# A nanobody against a Rhodococcus beta-sandwich protein

A lone tryptophan lies among the phenylalanines, tyrosines and threonines of a binding site on the LtfC/p132/Gp6 beta-sandwich domain-containing protein of Rhodococcus. That protein is the target here, and the binder is a nanobody. All the structures and binding effects described come from computer prediction, and none from a laboratory measurement.

Target sequence: MSTNQIGLTPTECKLVLATGGDFQWTFRYDGGNYPAGSSLYFIVGEDQWDFTISGDTATIKIESAVADLVPTQTRFRLIFKETTTPTTETVIAYGTVTRVGR

Starting nanobody: QVKLQESGGGLVQPGGSLRLSCASSVPSSSIVRWGWYRQAPGKQRELVAGISRSGSTNYADSVKGRFTISRDDAKNTVFLQMNSLTTEDTAVYYCNALVLRDNRLRDYWGQGTQVTVSS

The two are predicted to dock like this:
Amino acid sequence: MSTNQIGLTPTECKLVLATGGDFQWTFRYDGGNYPAGSSLYFIVGEDQWDFTISGDTATIKIESAVADLVPTQTRFRLIFKETTTPTTETVIAYGTVTRVGR
Amino acid sequence: QVKLQESGGGLVQPGGSLRLSCASSVPSSSIVRWGWYRQAPGKQRELVAGISRSGSTNYADSVKGRFTISRDDAKNTVFLQMNSLTTEDTAVYYCNALVLRDNRLRDYWGQGTQVTVSS
Repeated sequence: MSTNQIGLTPTECKLVLATGGDFQWTFRYDGGNYPAGSSLYFIVGEDQWDFTISGDTATIKIESAVADLVPTQTRFRLIFKETTTPTTETVIAYGTVTRVGR
Repeated sequence: QVKLQESGGGLVQPGGSLRLSCASSVPSSSIVRWGWYRQAPGKQRELVAGISRSGSTNYADSVKGRFTISRDDAKNTVFLQMNSLTTEDTAVYYCNALVLRDNRLRDYWGQGTQVTVSS
């Protein structure tokens, strides 16, 4: 079993979902807190999965009942949104879902 | 250490053009977006233009049609072509890079380059 995770290279990668398990992930902001008003979220297929930002930490937990509904090869994007004028939305990772544990 | 170094600023007449450059010591593969910001005396720093790794761009309304952001990944460099300059474009222009490493995000800023538009 191989696992691709969102990491150092914000380019094409795999979002790994384990059948029966919750999806959990953490992104830190280095050098201080996340900018005020910023948000971090996945678009998985047509669904949006939001991180909760507190200080320098963004965390997400998606319950298995929701995550198990996502088919393998579903497209995803991870987006960082900043409240500049105009708003800046940056795709920091993208790719497809890889389901493990059938 | 990440370093961003701007160049290309200076004095120019209204209607003139300048091209700003910013080179990064960080490989472009780590930069998820570049930004150009500016700050005029007594004003808040504002976004001028941004370009993502995918090539998507955004511009402040005040510069649309006049300014173009572009990048050269092989040289780890971002550019801002500024045309049809007016005195309202006078500011210090800052290069910015949003870097993703080890599941951490961080903005890096250059020292700034002065652009002065006057007759």

Residues are numbered sequentially along each chain, without an antibody numbering scheme. Each step mutates the nanobody and compares the result with the reference, the best design up to that point. At the outset, the nanobody's CDR3 loop pairs its backbone with the target's Arg28 and Asp30, while CDR1, CDR2 and the framework add contacts nearby.

## The flanks of the site

What does phenylalanine in place of Ser54 do in CDR2? The design ranks about the same, so the starting nanobody remains the reference. Serine has no lasting contact with the target, whereas the ring lies against the target's Val91 and Tyr94. These are suitable nonpolar partners, but touching them brings no clear predicted benefit in this design.

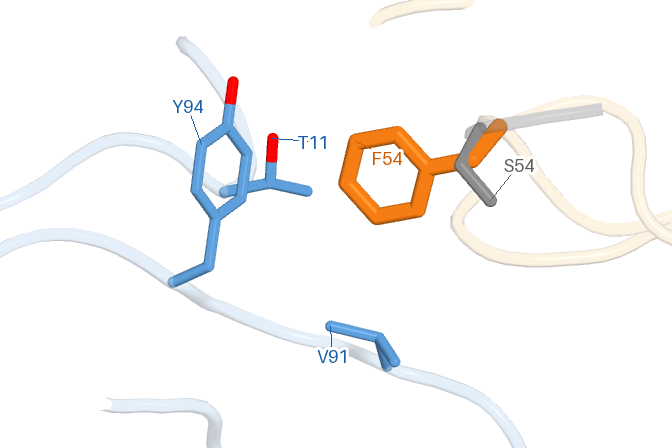
Phenylalanine in place of Ser54 near the target's Thr11, Val91 and Tyr94, with the old side chain gray, the new one orange and target residues blue. Throughout, dashed lines are the polar contacts of just the one model drawn; some don't hold up in repeat predictions, and the text doesn't count them.

How does isoleucine in place of Leu98 fare in CDR3? Predicted binding is weaker, and the mutation is dropped. Leucine rests on the target's Phe80, while isoleucine meets Thr90 instead. The pose shifts, adding contacts around the target's Tyr29 and Asp30 but taking the framework away from its Thr84. Branching close to the backbone may suit this spot less well than leucine's shape does.

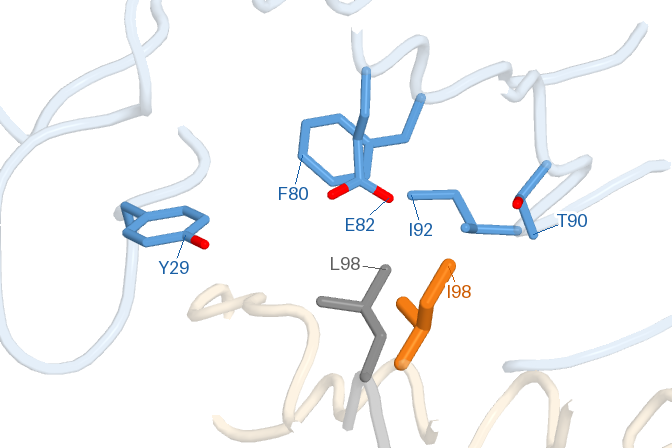
Isoleucine in place of Leu98, with the target's Tyr29, Phe80, Glu82, Thr90 and Ile92.

What follows from serine in place of Asp107? The prediction is essentially level, and the reference stands. Aspartate hydrogen-bonds to the target's Tyr29 but sits near the like charge of its Glu82. Serine bonds to Glu82 and holds Tyr29 through a backbone hydrogen bond. The pose also moves, and the nanobody's Asn58 loses its bond to the target's Thr88, so gains and losses may cancel.

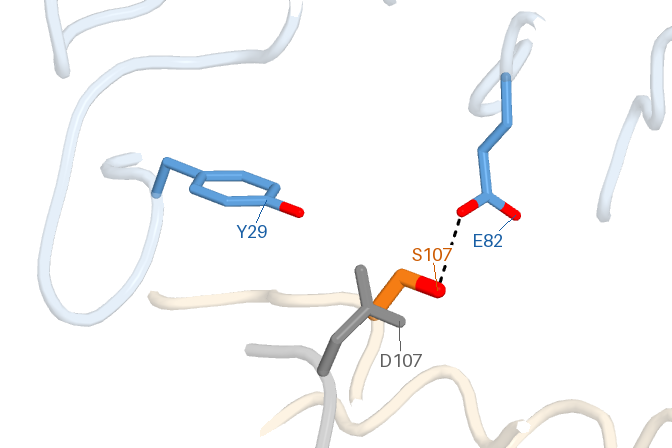
Serine in place of Asp107, beside the target's Tyr29 and Glu82.

What about lysine in place of Ser29 in CDR1, together with tryptophan in place of Asp107? The predicted loss is large, and neither is kept. In the reference, Ser29 only grazes the target's Pro10, and Asp107 bonds to its Tyr29. The variant cannot be placed reliably on the target. A bulky ring might crowd the polar spot at 107, but the lysine could also be responsible.

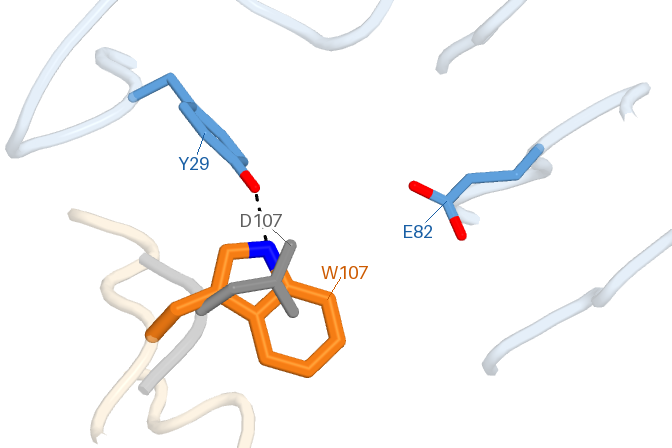
Tryptophan in place of Asp107, with the target's Tyr29 and Glu82.

## CDR3 and the strand beside it

How does the design respond to asparagine in place of Arg101? It comes out ahead in the prediction and becomes the reference. Neither side chain touches the target consistently, so direct contacts do not explain the gain. Nearby, the nanobody's Leu100 now reaches the target's Ile92, and its Asn103 bonds to the backbone of the target's Thr26. The loop may be settling a little differently.

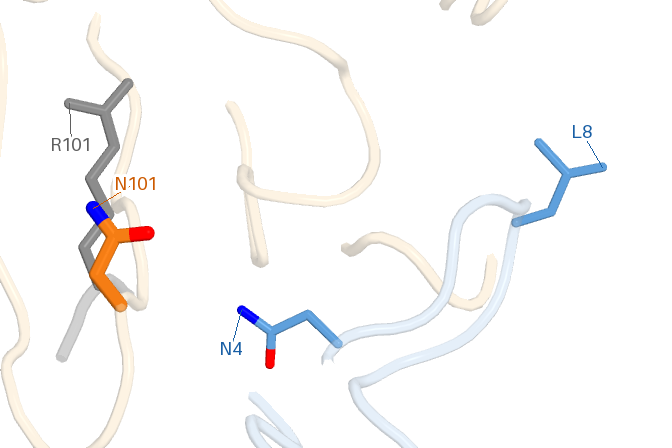
Asparagine in place of Arg101, shown with the target's Asn4 and Leu8.

What happens with histidine in place of Tyr59 and valine in place of Leu98? The design ranks far lower, and both mutations are discarded. Tyr59 merely brushes the target's Pro86, while Leu98 sits against its Phe80. No dependable pose emerges for the variant. Valine branches near the backbone as isoleucine does, which makes it a plausible cause, though its effect cannot be separated from the histidine's.

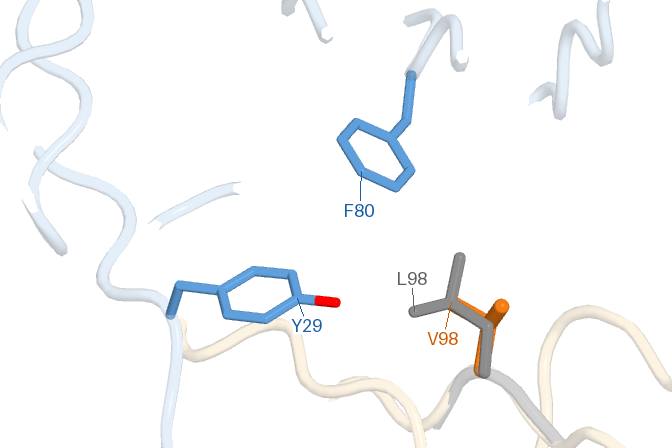
Valine in place of Leu98, near the target's Tyr29 and Phe80.

What is the effect of phenylalanine in place of Leu105? The modelled interaction gets stronger, and this design takes over as the reference, still carrying Asn101. Both residues make backbone hydrogen bonds with the target's Arg28 and Asp30. Leucine's side chain touches the target's Tyr29, Phe80 and Ile92. The ring keeps Tyr29 and Ile92, gives up Phe80, and reaches Phe27, Tyr34 and Leu40. It probably fills this largely aromatic pocket better, enough to outweigh losing the contacts that came with Asn101.

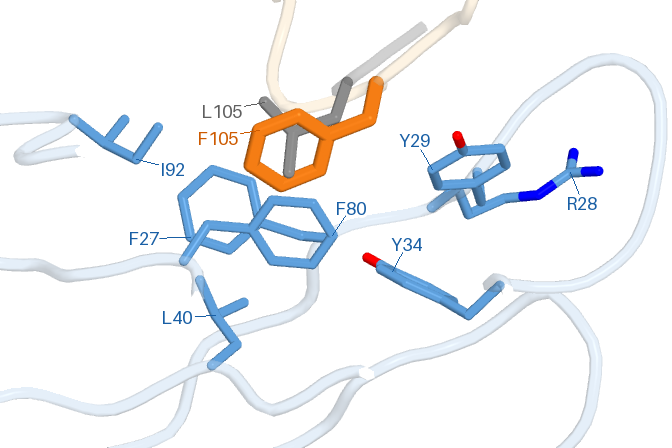
Phenylalanine in place of Leu105, among the target's Phe27, Tyr29, Tyr34, Leu40, Phe80 and Ile92.

Does lysine in place of Arg106 matter? Predicted binding hardly changes, and arginine stays. Both side chains lie against the target's Asp30, and both offer a positive charge near that acid. The nanobody's Asn103 trades its contact with the target's Phe27 for a backbone bond to Gly7, with no evident net effect.

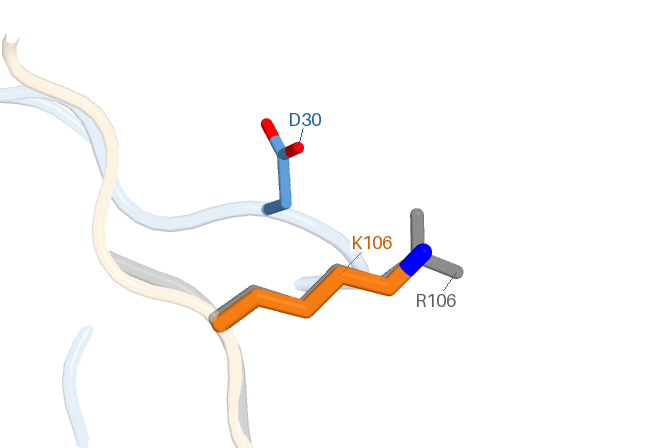
Lysine in place of Arg106, next to the target's Asp30.

## The aromatic surfaces

What comes of phenylalanine in place of Ser54, now paired with arginine in place of Asn103? The result is a predicted gain, and both mutations join the reference. In the preceding reference, Ser54 touches the target's Pro10 and shares a backbone bond with its Leu8. Phenylalanine loses that bond but spans Pro10, Val91 and Tyr94. Arginine, like asparagine, lies on the target's Trp25 and Phe27 and pairs with the backbone of Arg28. Arginine often sits well on aromatic rings, but this step cannot divide the credit.

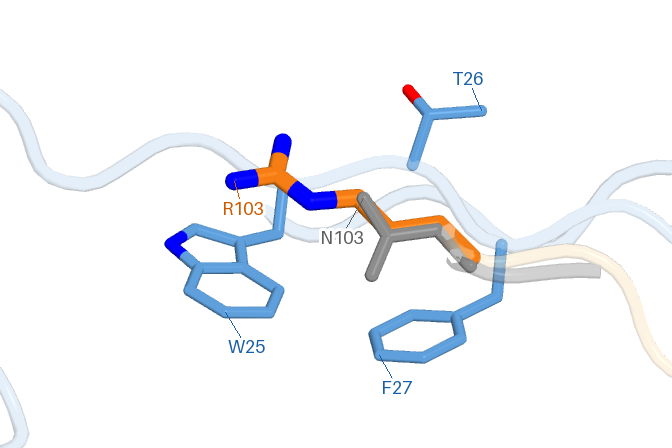
Arginine in place of Asn103, with the target's Trp25, Thr26 and Phe27.

Where do valine in place of Leu98 and glutamate in place of Arg104 leave the design? It falls far behind in the prediction, and the reference is unchanged. There, Leu98 touches the target's Tyr29 and Phe80, and Arg104 forms a salt bridge with its Asp30 despite the nearby positive charge of Arg28. The variant's placement is too uncertain to read. The shorter side chain at 98, the reversed charge at 104, or both could be at fault.

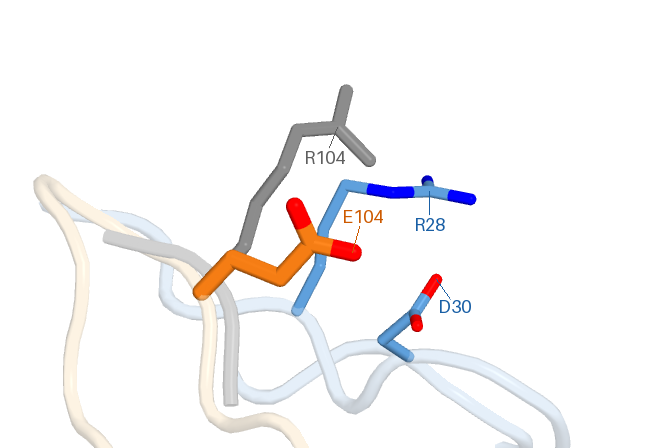
Glutamate in place of Arg104, beside the target's Arg28 and Asp30.

How does tyrosine in place of Phe105 compare? Predicted binding is much weaker, so phenylalanine remains. The model finds no trustworthy pose, although the only addition is a hydroxyl group. Phenylalanine sits among the target's Phe27, Tyr29, Tyr34, Leu40 and Ile92, and this pocket may lack room or a well-placed hydrogen-bond partner for a polar tip on the ring.

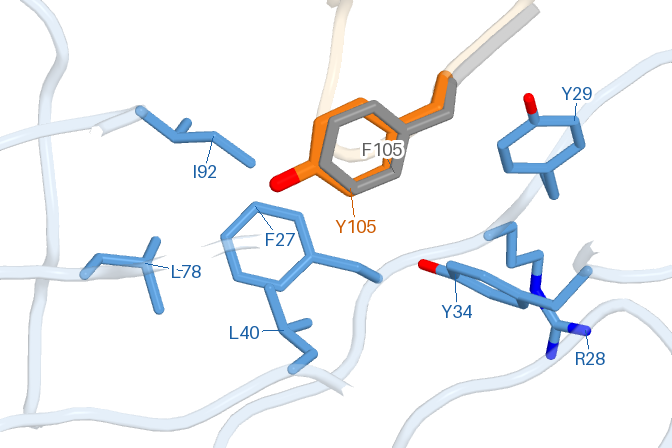
Tyrosine in place of Phe105, with the target's Phe27, Tyr29, Tyr34, Leu40, Leu78 and Ile92.

What do valine in place of Arg103 and methionine in place of Phe105 bring? They bring a large predicted loss and are set aside. Valine keeps arginine's contacts with the target's Trp25, Phe27 and Arg28. Methionine retains the backbone bonds and picks up the target's Phe80, but loses Tyr29 and Leu40. A flexible chain may fill the pocket less well than a flat ring, though valine could share the blame.

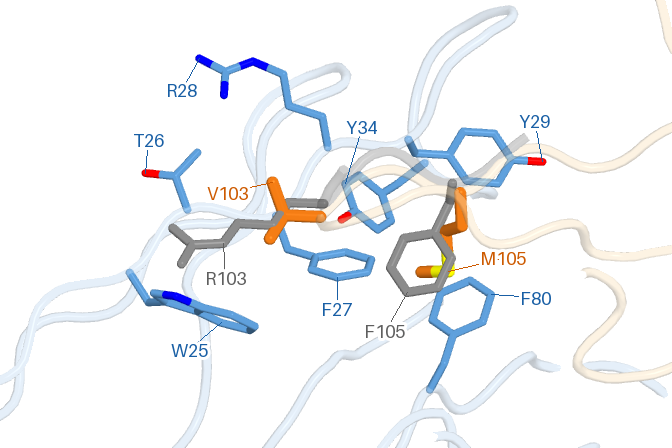
Methionine in place of Phe105 and valine in place of Arg103, with the target's Trp25, Phe27, Tyr29, Tyr34 and Phe80.

And isoleucine in place of Phe105, on its own? This design ranks far lower and is not carried forward. The backbone bonds survive, and isoleucine touches the target's Tyr34, Phe80 and Ile92, but no longer Phe27, Tyr29 or Leu40. The pose shifts, and the nanobody's Asn58 loses its bonds to the target's Thr87 and Thr88. Being hydrophobic appears not to be enough in this pocket.

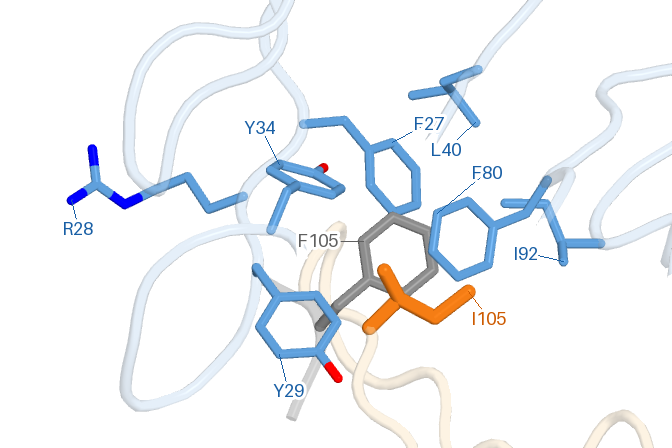
Isoleucine in place of Phe105, among the target's Phe27, Tyr29, Tyr34, Leu40, Phe80 and Ile92.

## Around the target's Pro10 and Ile92

What changes with isoleucine in place of Val32 and tyrosine in place of Arg53? The ranking is much the same, and neither mutation is adopted. Isoleucine keeps valine's contacts with the target's Thr90 and Ile92 and adds Pro10. Tyrosine also leans on Pro10, whereas arginine only skims Ile92. The extra nonpolar contact yields no clear predicted advantage.

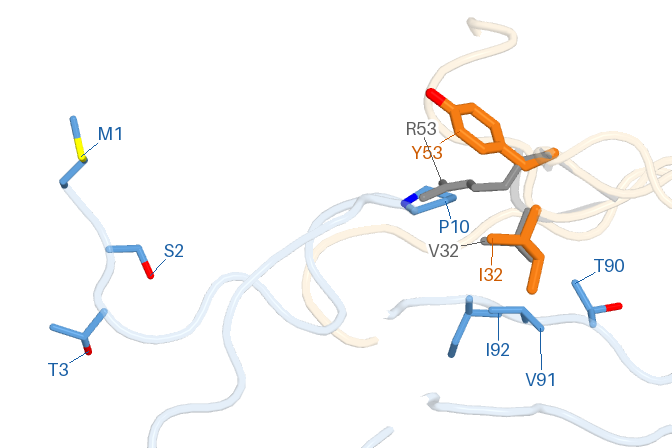
Isoleucine in place of Val32 and tyrosine in place of Arg53, near the target's Pro10, Thr90, Val91 and Ile92.

What does serine in place of Phe54, the original residue, do now? The modelled interaction gets weaker, so phenylalanine is retained. Serine has no stable contact where the ring covers the target's Pro10, Val91 and Tyr94, and the nanobody's Asn58 loses its bond to the backbone of the target's Thr87. This single mutation shows that Phe54 contributes to the prediction here. Since it makes little difference in the starting design, its value seems to depend on the rest of the interface.

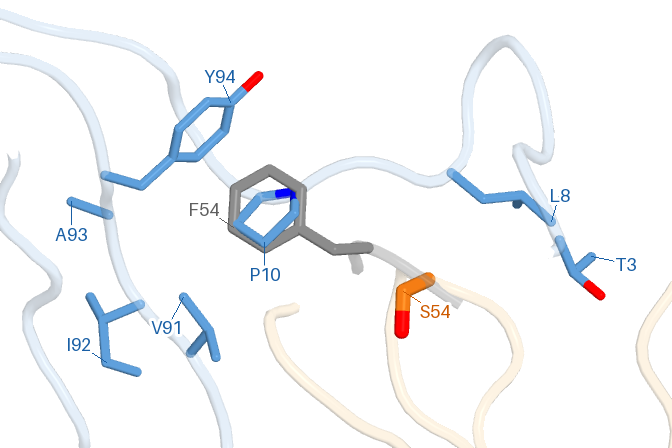
Serine in place of Phe54, with the target's Leu8, Pro10, Val91 and Tyr94.

How does tryptophan in place of Phe105 turn out? It comes out far behind in the prediction, and the reference holds. Tryptophan keeps all of phenylalanine's partners, adds the target's Phe80 and hydrogen-bonds to its Tyr34, so the local contacts do not explain the loss. The larger ring may strain the fit, and the bond from the nanobody's Asn58 to the target's Thr87 does disappear.

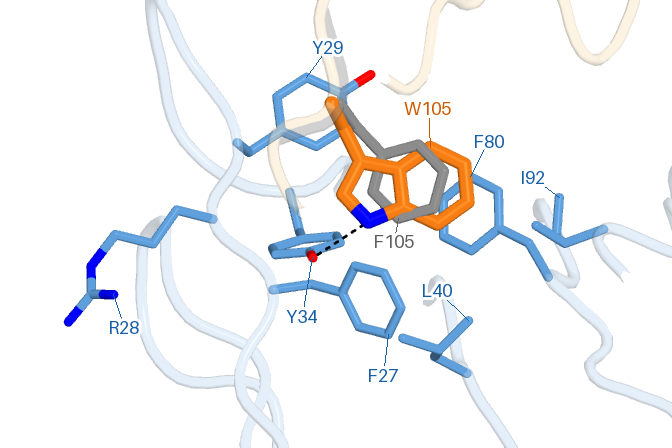
Tryptophan in place of Phe105, among the target's Phe27, Tyr29, Tyr34, Leu40, Phe80 and Ile92.

What about serine in place of Phe105? Predicted binding is far weaker, and the mutation is rejected. The model cannot settle on a pose for this variant. A small polar side chain would presumably leave empty the space that phenylalanine fills between the target's aromatic rings, Leu40 and Ile92.

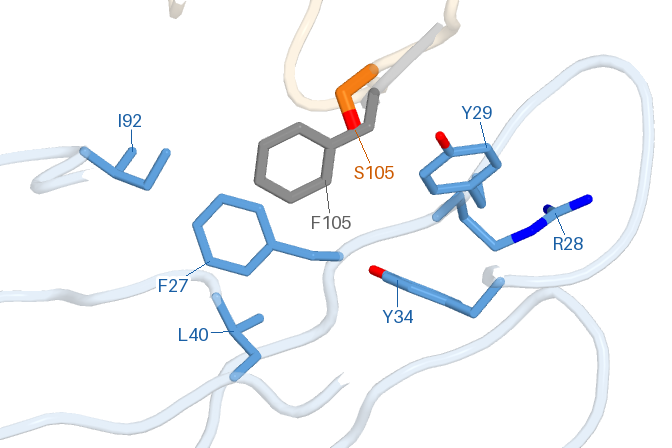
Serine in place of Phe105, laid onto the reference pose, with the target's Phe27, Tyr29, Tyr34, Leu40 and Ile92.

Does histidine in place of Ile51 make a difference in CDR2? The design ranks about level with the reference, which keeps its isoleucine. Neither residue is in regular contact with the target, which probably explains why a marked change in chemistry has so little effect.

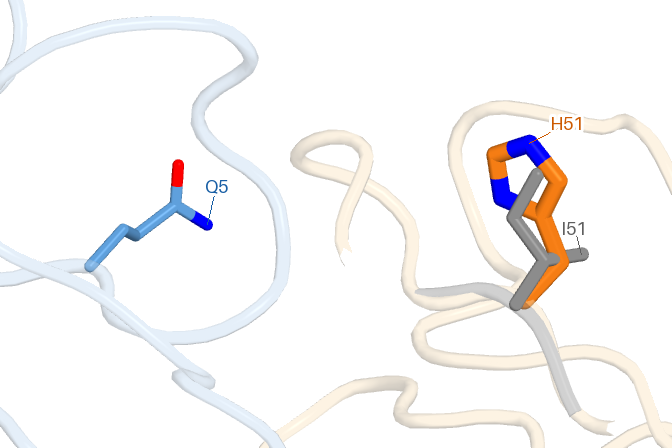
Histidine in place of Ile51, shown with the target's Gln5.

What results from valine in place of Leu100 with glutamate in place of Arg104? The pair gives a large predicted loss, and neither is kept. Valine meets the target's Ile92 where leucine meets Phe27. Glutamate forms a salt bridge with the target's Arg28 but faces the like charge of Asp30, the reverse of arginine's arrangement. The pose shifts, and the nanobody's Leu98 leaves the target's Tyr29. Either mutation could drive the loss, and the new salt bridge does not prevent it.

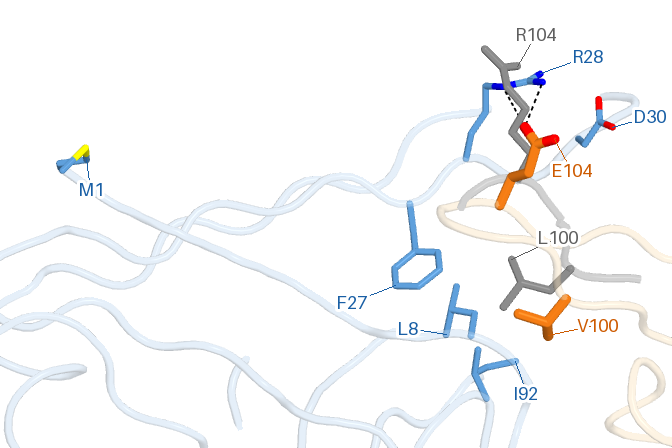
Glutamate in place of Arg104 and valine in place of Leu100, with the target's Phe27, Arg28, Asp30 and Ile92.

## The whole interface

The best design overall differs from the start by Phe54, Asn101, Arg103 and Phe105. It ranks far higher than the starting nanobody, and its interface is predicted with confidence.

Final nanobody: QVKLQESGGGLVQPGGSLRLSCASSVPSSSIVRWGWYRQAPGKQRELVAGISRFGSTNYADSVKGRFTISRDDAKNTVFLQMNSLTTEDTAVYYCNALVLNDRRFRDYWGQGTQVTVSS

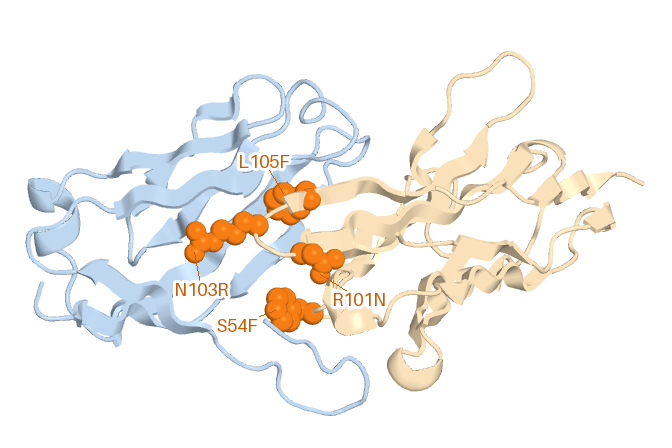
The final complex, with the target pale blue, the nanobody pale orange and the side chains that differ from the start as orange spheres.

The predictions favor a CDR3 whose residues 103 and 105 pair their backbones with the target's Arg28 and Asp30, with phenylalanine at 105 filling the pocket of Phe27, Tyr29, Tyr34, Leu40 and Ile92. Leucine there ranks lower, and tyrosine, tryptophan, isoleucine and serine rank far lower. They also favor leucine at 98, against the target's Tyr29 and Phe80, and, with this CDR3, phenylalanine at 54 over its Pro10, Val91 and Tyr94. Asparagine is preferred to arginine at 101, apparently for indirect reasons.

Around this core, the best model places Leu100 and Arg103 on the target's Phe27, Arg104 and Arg106 by its Asp30, Arg33 in a salt bridge with its Glu82, and Asn58 against its Thr87 and Thr88. Lysine at 106, serine at 107 and histidine at 51 are tolerated.

The predictions argue against isoleucine at 98 and against changing the size, shape or polarity of the ring at 105. Valine at 98 and glutamate at 104 are also best avoided, although each is seen only alongside another mutation. Added contacts alone do not guarantee a predicted gain on this target, where a well-fitting side chain seems to count for more.